A nanobody against a Flavobacterium response regulator

Let's begin with a glutamate, a negative charge on a helix, sharing a patch of surface with leucine, isoleucine and phenylalanine. That patch belongs to our target, a response regulator from Flavobacterium, and our binder is a nanobody. Every structure here is predicted, and every outcome is computed from the interface rather than measured.

Here is the target: MEILLIDDDQDDVEIFIDALDQVGENFMICSSVDSISALHQLSFSNKLPDVIFLDINMPRMDGYEFIKEVKNIERLKDLDIILISNPPEELVIPKISHYQKVRYLAKPASYDSLKNSLSRLLDQS

Here is the starting nanobody: QVQLVESGGALVQPGGSLRLSCAASGFTSDSYLVRWYRQAPGKEREWVAGMLVRLGLTSYEDSVKGRFTISRDDARNTVYLQMNSLKPEDTAVYYCNVDQLGNYWGQGTQVTVSS

Predicted complex (target, then binder):
């Protein structure tokens, strides 16, 4: 499974990589520090990830703007996107509920809760 | 519906330049991916260059980097491929492709580089 992490906070990226390594095997994990660079890579790469983990709050292009761009391009519109951020679901879901293959995870308070959530989202046992 | 018309193909000498145009209409937004492809006789079609138009993000196949430049004229709704330092190996039919919730192709324009 190929996973792309898009988050400008290197500490968050390190935590997510560690949690993903605990959740499953044979994950190919790549990261991007900003959504513009990620969109450039996705638009012109021959290879697409199986799932994207996406932070909302990023400079220049936030997670909502990124989703809008991706969903407007035929080759990218079916990418599986999981937003992970701090706001409660009630504030986020109305902004994304009209997209297919976009889910939201409010960041769990503990590392163990993060691992459990990632295992459920990626259908790992 | 998106409609595309390529133009600008011609016969040029090696080292010459051409500018190809892809005139597009029927867009629902300025969020679209434009790609140029080329196909030489008896060969498979190959990607040459691309642009994510709203953001101006571009990418090029290695053999054309530094020689070809993709650009846009917002006022004319037209994308250009500037081709400099042309070589015989650049001889092909050039196609414009647009991706905006569907793939759209032009009819192609012939470029011939010959002395």

Numbering runs sequentially along each chain, without an antibody scheme. Mutations are always in the binder, and each candidate is built from and compared with the best design so far, which I call the template.

Candidate 1. What Ser31Leu + Leu57His + Ser59Ala + Asp99Asn does, basically, is sharply reduce predicted binding. In the template, binder Ser31 in CDR1 hydrogen-bonds to target Glu69 and Asn72, and binder Asp99 in CDR3 to the backbone of target Glu74 and Arg75. Leucine has no hydroxyl and asparagine no charge, so both attachments may suffer, but the model cannot place this binder reliably.

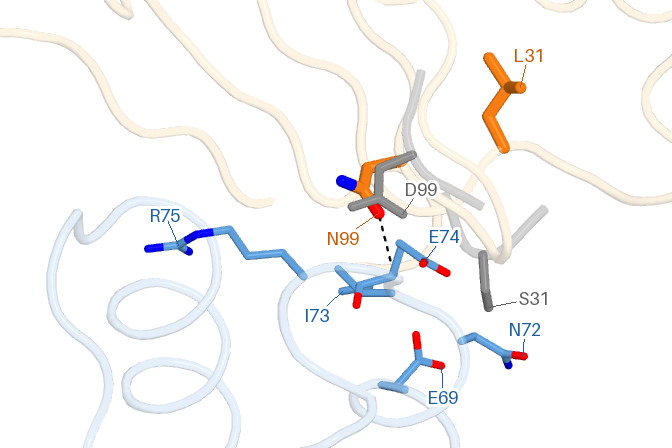
Asp99Asn and Ser31Leu near target Glu69, Asn72, Glu74 and Arg75, with old side chains gray, new ones orange and target residues blue. In every panel, a dashed line is a polar contact in that particular model; the text goes by what most predictions agree on, which may be fewer bonds.

Candidate 2. I flag Leu52Asn + Arg54Tyr as probably looser than the template, by prediction. In the binder's CDR2, Leu52 rests against target Leu39, and binder Arg54 forms a salt bridge with target Glu69. No dependable pose emerges, though giving up a hydrophobic contact and a charge pair together is a plausible cause.

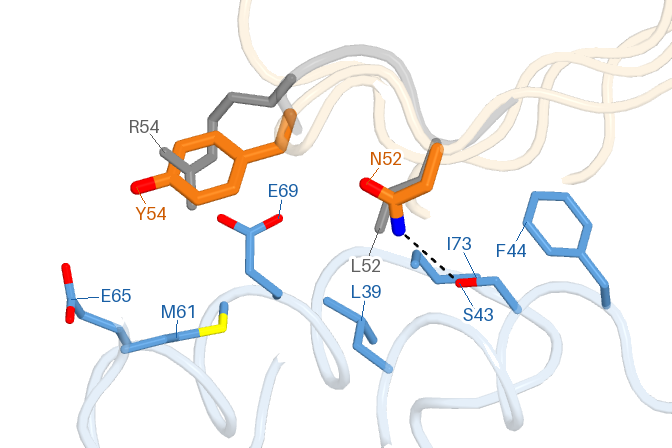
Leu52Asn and Arg54Tyr near target Leu39, Met61 and Glu69.

Candidate 3. Relative to the template, Leu33Pro + Ser59Arg seems to disfavor the modelled complex. Both original residues lie against target Phe44. Proline may distort CDR1, and arginine may crowd the ring, but the new arrangement is too uncertain to tell.

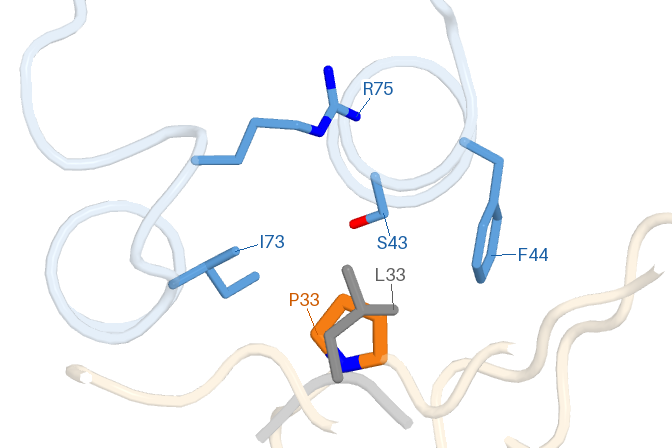
Leu33Pro near target Ser43, Phe44 and Ile73.

Candidate 4. A note on Leu52Arg: it improves predicted affinity. Leucine touches only target Leu39. Arginine keeps that contact, reaches target Ser43 and Ile73, hydrogen-bonds to Ser43 and the backbone of target Glu69, and forms a salt bridge with that glutamate. Its hydrocarbon stem and charged tip apparently suit this mixed surface. Binder Ser31 also gains a hydrogen bond to target Asn72. This becomes the template.

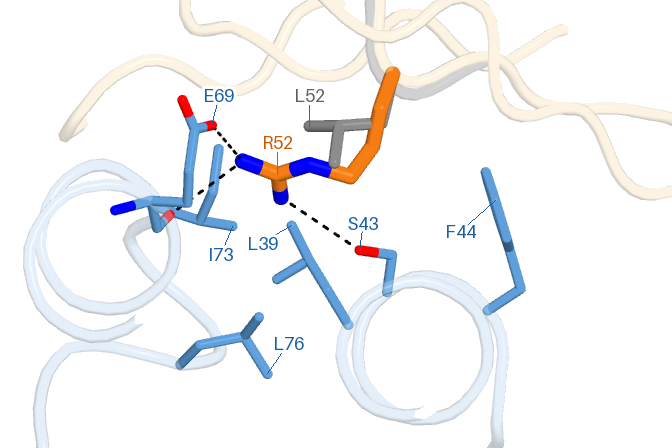
Leu52Arg near target Leu39, Ser43, Glu69 and Ile73.

Candidate 5. What Arg52Lys + Thr58Asn + Ser59Arg + Leu101Asn does is greatly reduce computed binding. Lysine keeps the charge of binder Arg52 but may not reproduce its hydrogen bonds to target Ser43 and Glu69. With four mutations and no trustworthy pose, that is only a suspicion.

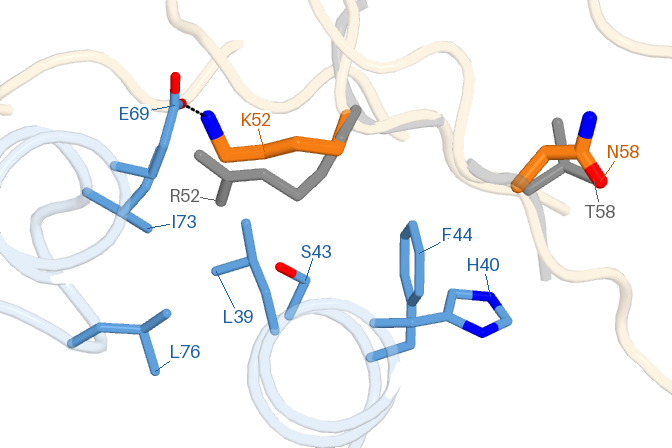
Arg52Lys and Thr58Asn near target His40, Ser43 and Glu69.

Candidate 6. I flag Ser59Asp + Leu101Asn as probably indistinguishable from the template in predicted binding. Binder Asp59 touches target His40 as well as Phe44, and the binder's framework Trp47 also meets that phenylalanine. Binder Asn101 gains a hydrogen bond to target Asn72 but loses contact with target Lys77. The exchanges bring no net gain, so neither mutation is kept.

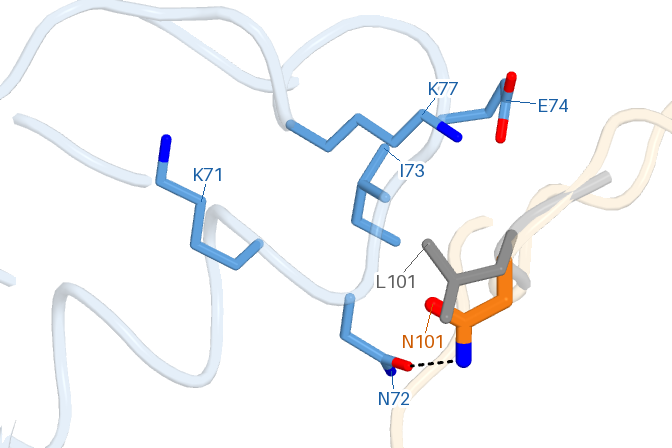
Leu101Asn near target Asn72 and Lys77.

Candidate 7. Relative to the template, Leu101Asn alone seems to leave predicted complex formation unaffected. Its backbone still pairs with that of target Asn72, and the added hydrogen bond to that residue may offset the lost packing against target Lys77. We keep leucine.

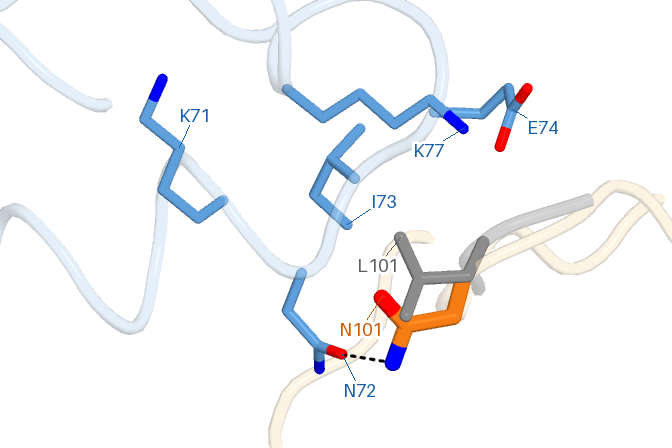
Leu101Asn near target Asn72, Glu74 and Lys77.

Candidate 8. Note Ser29Thr + Arg52Leu + Arg54Leu + Leu101Phe: it weakens predicted affinity severely. Both binder arginines form salt bridges with target Glu69 in the template, and leucine can replace neither charge. That is my leading explanation, although the model settles on no clear binding position.

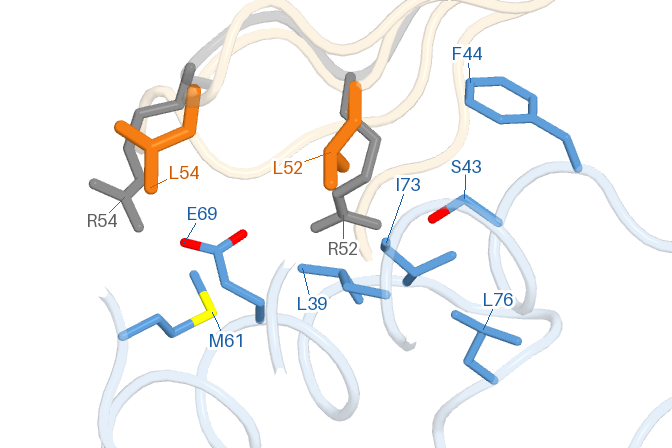
Arg52Leu and Arg54Leu near target Leu39, Ser43 and Glu69.

Candidate 9. What Ser31Lys + Leu33Met + Asp99Thr + Leu101Ala does, basically, is cut expected binding drastically. The original CDR1 pair contacts target Glu69, Asn72 and Phe44, while the CDR3 pair holds target Asn72, Ile73, Glu74 and Lys77. Disturbing both loops may be too much, but we have no reliable new contacts to inspect.

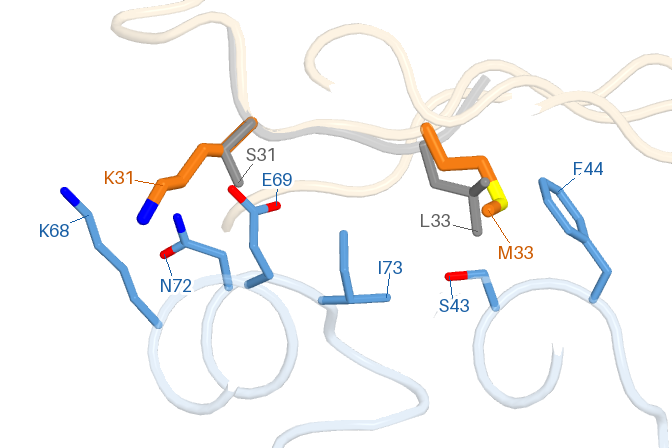
Ser31Lys and Leu33Met, laid onto the template's pose, near target Phe44, Glu69 and Asn72.

Candidate 10. I flag Arg52Lys + Leu101His as probably much looser than the template in the model. Lysine retains the salt bridge to target Glu69 and touches target Ile73, but loses target Leu39, Ser43 and the bond to the Glu69 backbone. Binder His101 makes the same contacts as the harmless asparagine. Suspicion therefore falls on lysine: charge alone seems a poor substitute for arginine's broad, hydrogen-bonding tip.

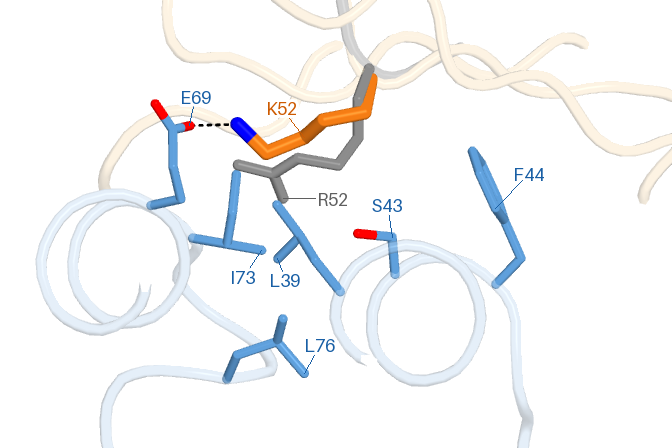
Arg52Lys near target Leu39, Ser43, Glu69 and Ile73.

Candidate 11. Relative to the template, Ser59Asp seems neither to favor nor to disfavor the predicted complex. Aspartate leans on target Phe44 just as serine does, and its charge finds no new partner. The template stands.

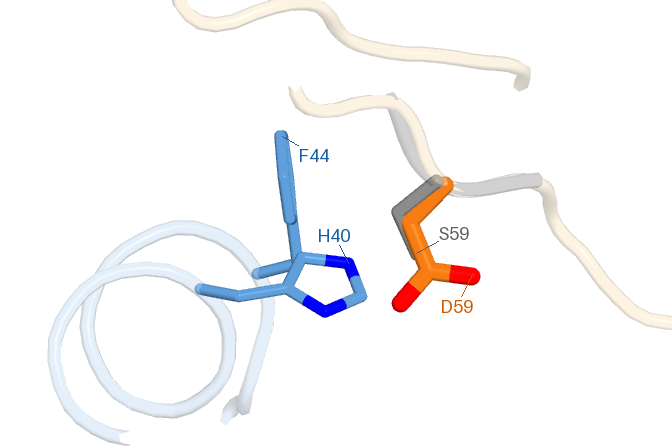
Ser59Asp near target His40 and Phe44.

Candidate 12. A note on Leu57Tyr: it greatly weakens computed affinity. This CDR2 leucine sits against target Ile36 and His40, and with tyrosine the binder no longer docks convincingly. The longer, rigid side chain may simply not fit.

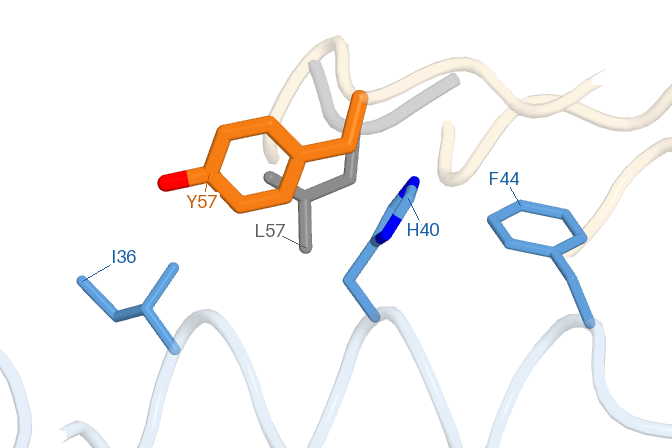
Leu57Tyr near target Ile36, His40 and Phe44.

Candidate 13. What Arg52Ser + Leu55Ile + Thr58Val + Asp99Glu does is reduce predicted binding steeply. Serine is presumably too short to span target Ser43 and Glu69, and glutamate may overshoot the backbone of target Glu74, where aspartate bonds. The pose is unresolved, so neither idea is confirmed.

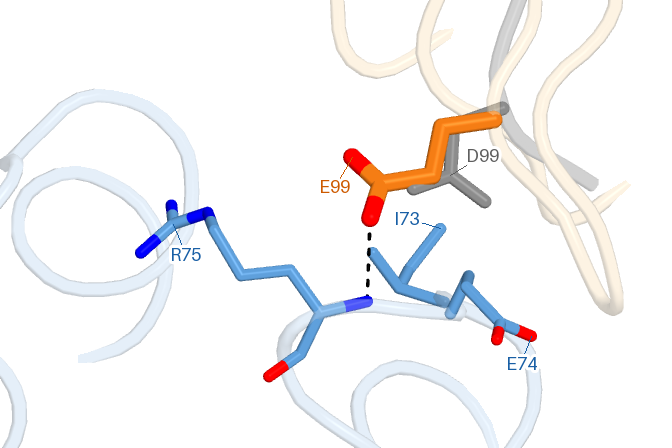
Asp99Glu near target Ile73, Glu74 and Arg75.

Candidate 14. I flag Ser31His + Tyr32Ile as probably tighter than the template, by prediction. Histidine keeps a hydrogen bond to target Glu69, trades the one to target Asn72 for packing, and reaches target Lys68. Binder Arg52 also settles against that glutamate. Binder position 32 only grazes target Ile73 before and after, so histidine looks the likelier contributor, though it is not tested alone. Both mutations enter the template.

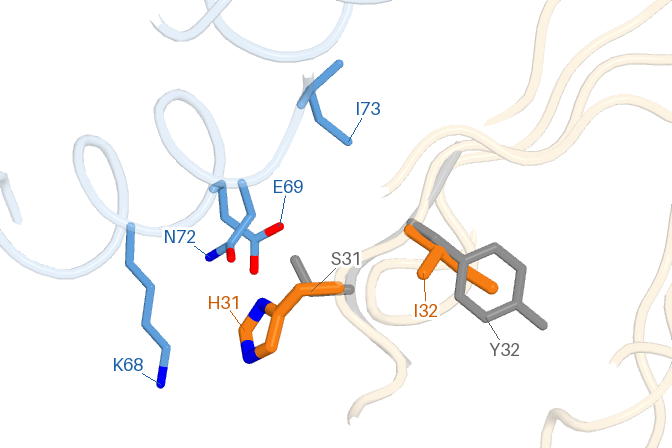
Ser31His and Tyr32Ile near target Lys68, Glu69, Asn72 and Ile73.

Candidate 15. Relative to the template, His31Ser + Arg52Leu seems to disfavor the modelled complex strongly. Serine still bonds to target Glu69 but gives up the packing against target Lys68 and Asn72. Leucine retains only target Leu39 from arginine's network, and binder Leu101 slips away from target Lys77. A new bond from binder Asp99 to the backbone of target Arg75 apparently cannot compensate.

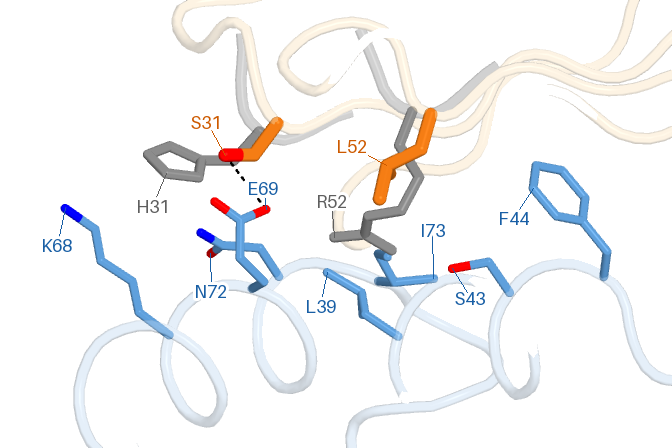
Arg52Leu and His31Ser near target Leu39, Ser43, Lys68 and Glu69.

Candidate 16. Note Leu55Phe + Leu57Ile + Ser59Asp + Gln100Met: it improves expected affinity. Where binder Leu55 touches only target Glu69, phenylalanine also covers target Ile36, Met61 and Glu65. Isoleucine adds target Leu39, aspartate hydrogen-bonds to target His40, and methionine, like glutamine, merely brushes target Asn72. Binder Trp47 meets target Phe44, and binder Arg35 is no longer near the like charge of target Arg75. There are costs: binder Arg54 loses its salt bridge, and binder Thr58 its backbone hydrogen bond. Broader hydrophobic packing plausibly outweighs them, but no single mutation can take the credit. All four join the template.

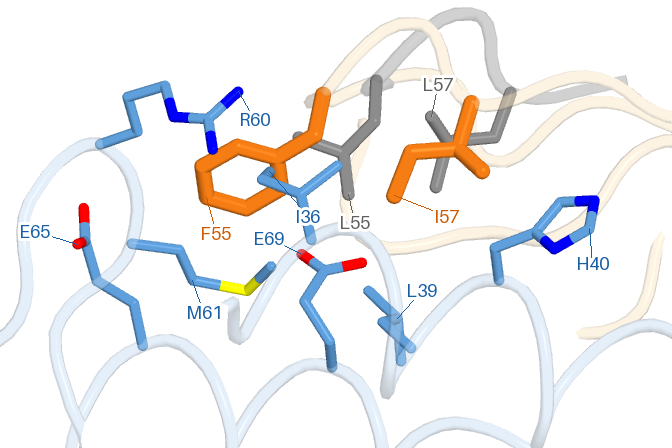
Leu55Phe and Leu57Ile near target Ile36, Leu39, His40, Met61 and Glu65.

Candidate 17. What Ile57Val does, basically, is reduce predicted binding. Valine, one carbon smaller, keeps target His40 but loses target Ile36 and Leu39. Taken with the tyrosine result, this suggests a hydrophobic spot with narrow size limits.

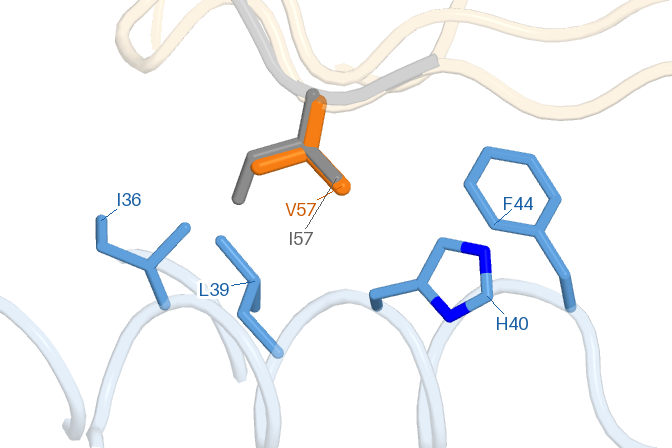
Ile57Val near target Ile36, Leu39 and His40.

Candidate 18. I flag Leu101Phe as probably looser than the template in the model. Phenylalanine preserves the backbone bond and packing with target Asn72 but loses target Lys77. Asparagine loses that contact without penalty, so the difference may be the ring's bulk, or its inability to add a compensating hydrogen bond.

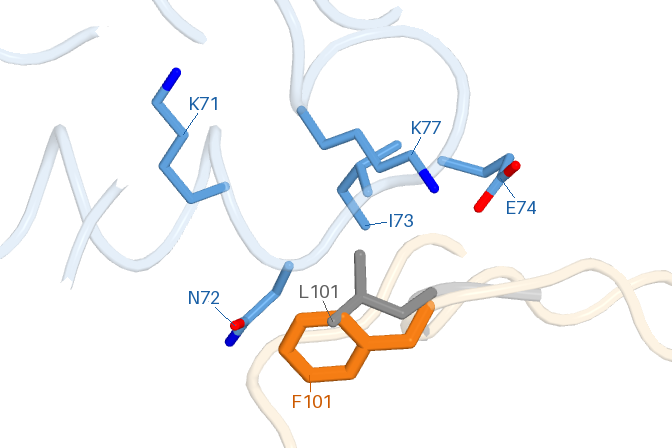
Leu101Phe near target Asn72 and Lys77.

Candidate 19. Relative to the template, Thr58Val seems to leave predicted complex formation as it is. Either side chain only skims target His40 and Phe44, so the hydroxyl probably matters little here. Threonine stays.

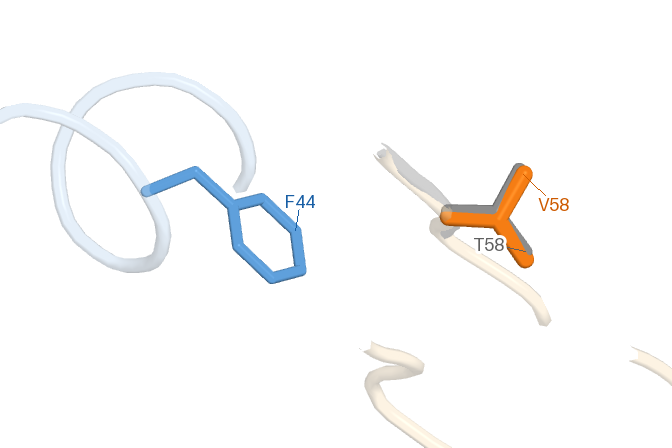
Thr58Val near target Phe44.

The best design is therefore candidate 16, predicted to bind far better than the start. It carries Ser31His + Tyr32Ile + Leu52Arg + Leu55Phe + Leu57Ile + Ser59Asp + Gln100Met, and its interface is modelled with confidence.

Here is its sequence: QVQLVESGGALVQPGGSLRLSCAASGFTSDHILVRWYRQAPGKEREWVAGMRVRFGITDYEDSVKGRFTISRDDARNTVYLQMNSLKPEDTAVYYCNVDMLGNYWGQGTQVTVSS

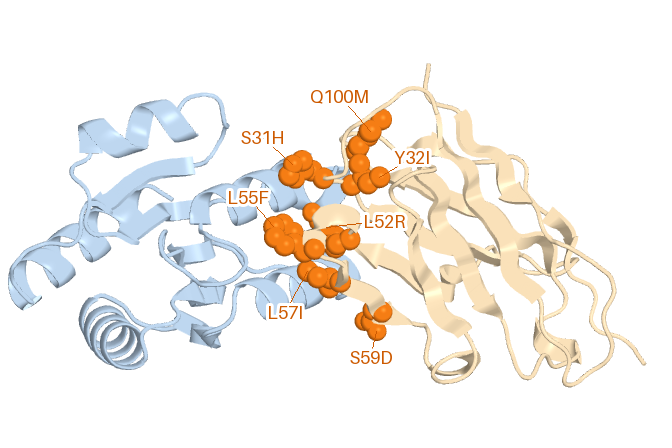
The whole final complex, with the target pale blue, the binder pale orange and side chains that differ from the start as orange spheres.

So what does this target want? Above all, the predictions favor arginine at binder position 52, lying along target Leu39 and Ile73 while bonding to target Ser43 and Glu69. They favor an aliphatic side chain the size of isoleucine or leucine at binder position 57. Histidine at binder position 31, bonding to the same glutamate, and phenylalanine at 55, covering target Ile36 and Met61, also look useful, though each arrives with other mutations.

Around that core, binder Leu33, Trp47 and Asp59 meet target Phe44, while binder Asp99 and Leu101 hold the backbone of target Glu74 and Asn72. In the templates tested, the binder tolerates serine or aspartate at 59, asparagine at 101 and valine at 58. The predictions argue against leucine and probably lysine at 52, valine or tyrosine at 57, phenylalanine at 101, and replacing several polar anchors at once.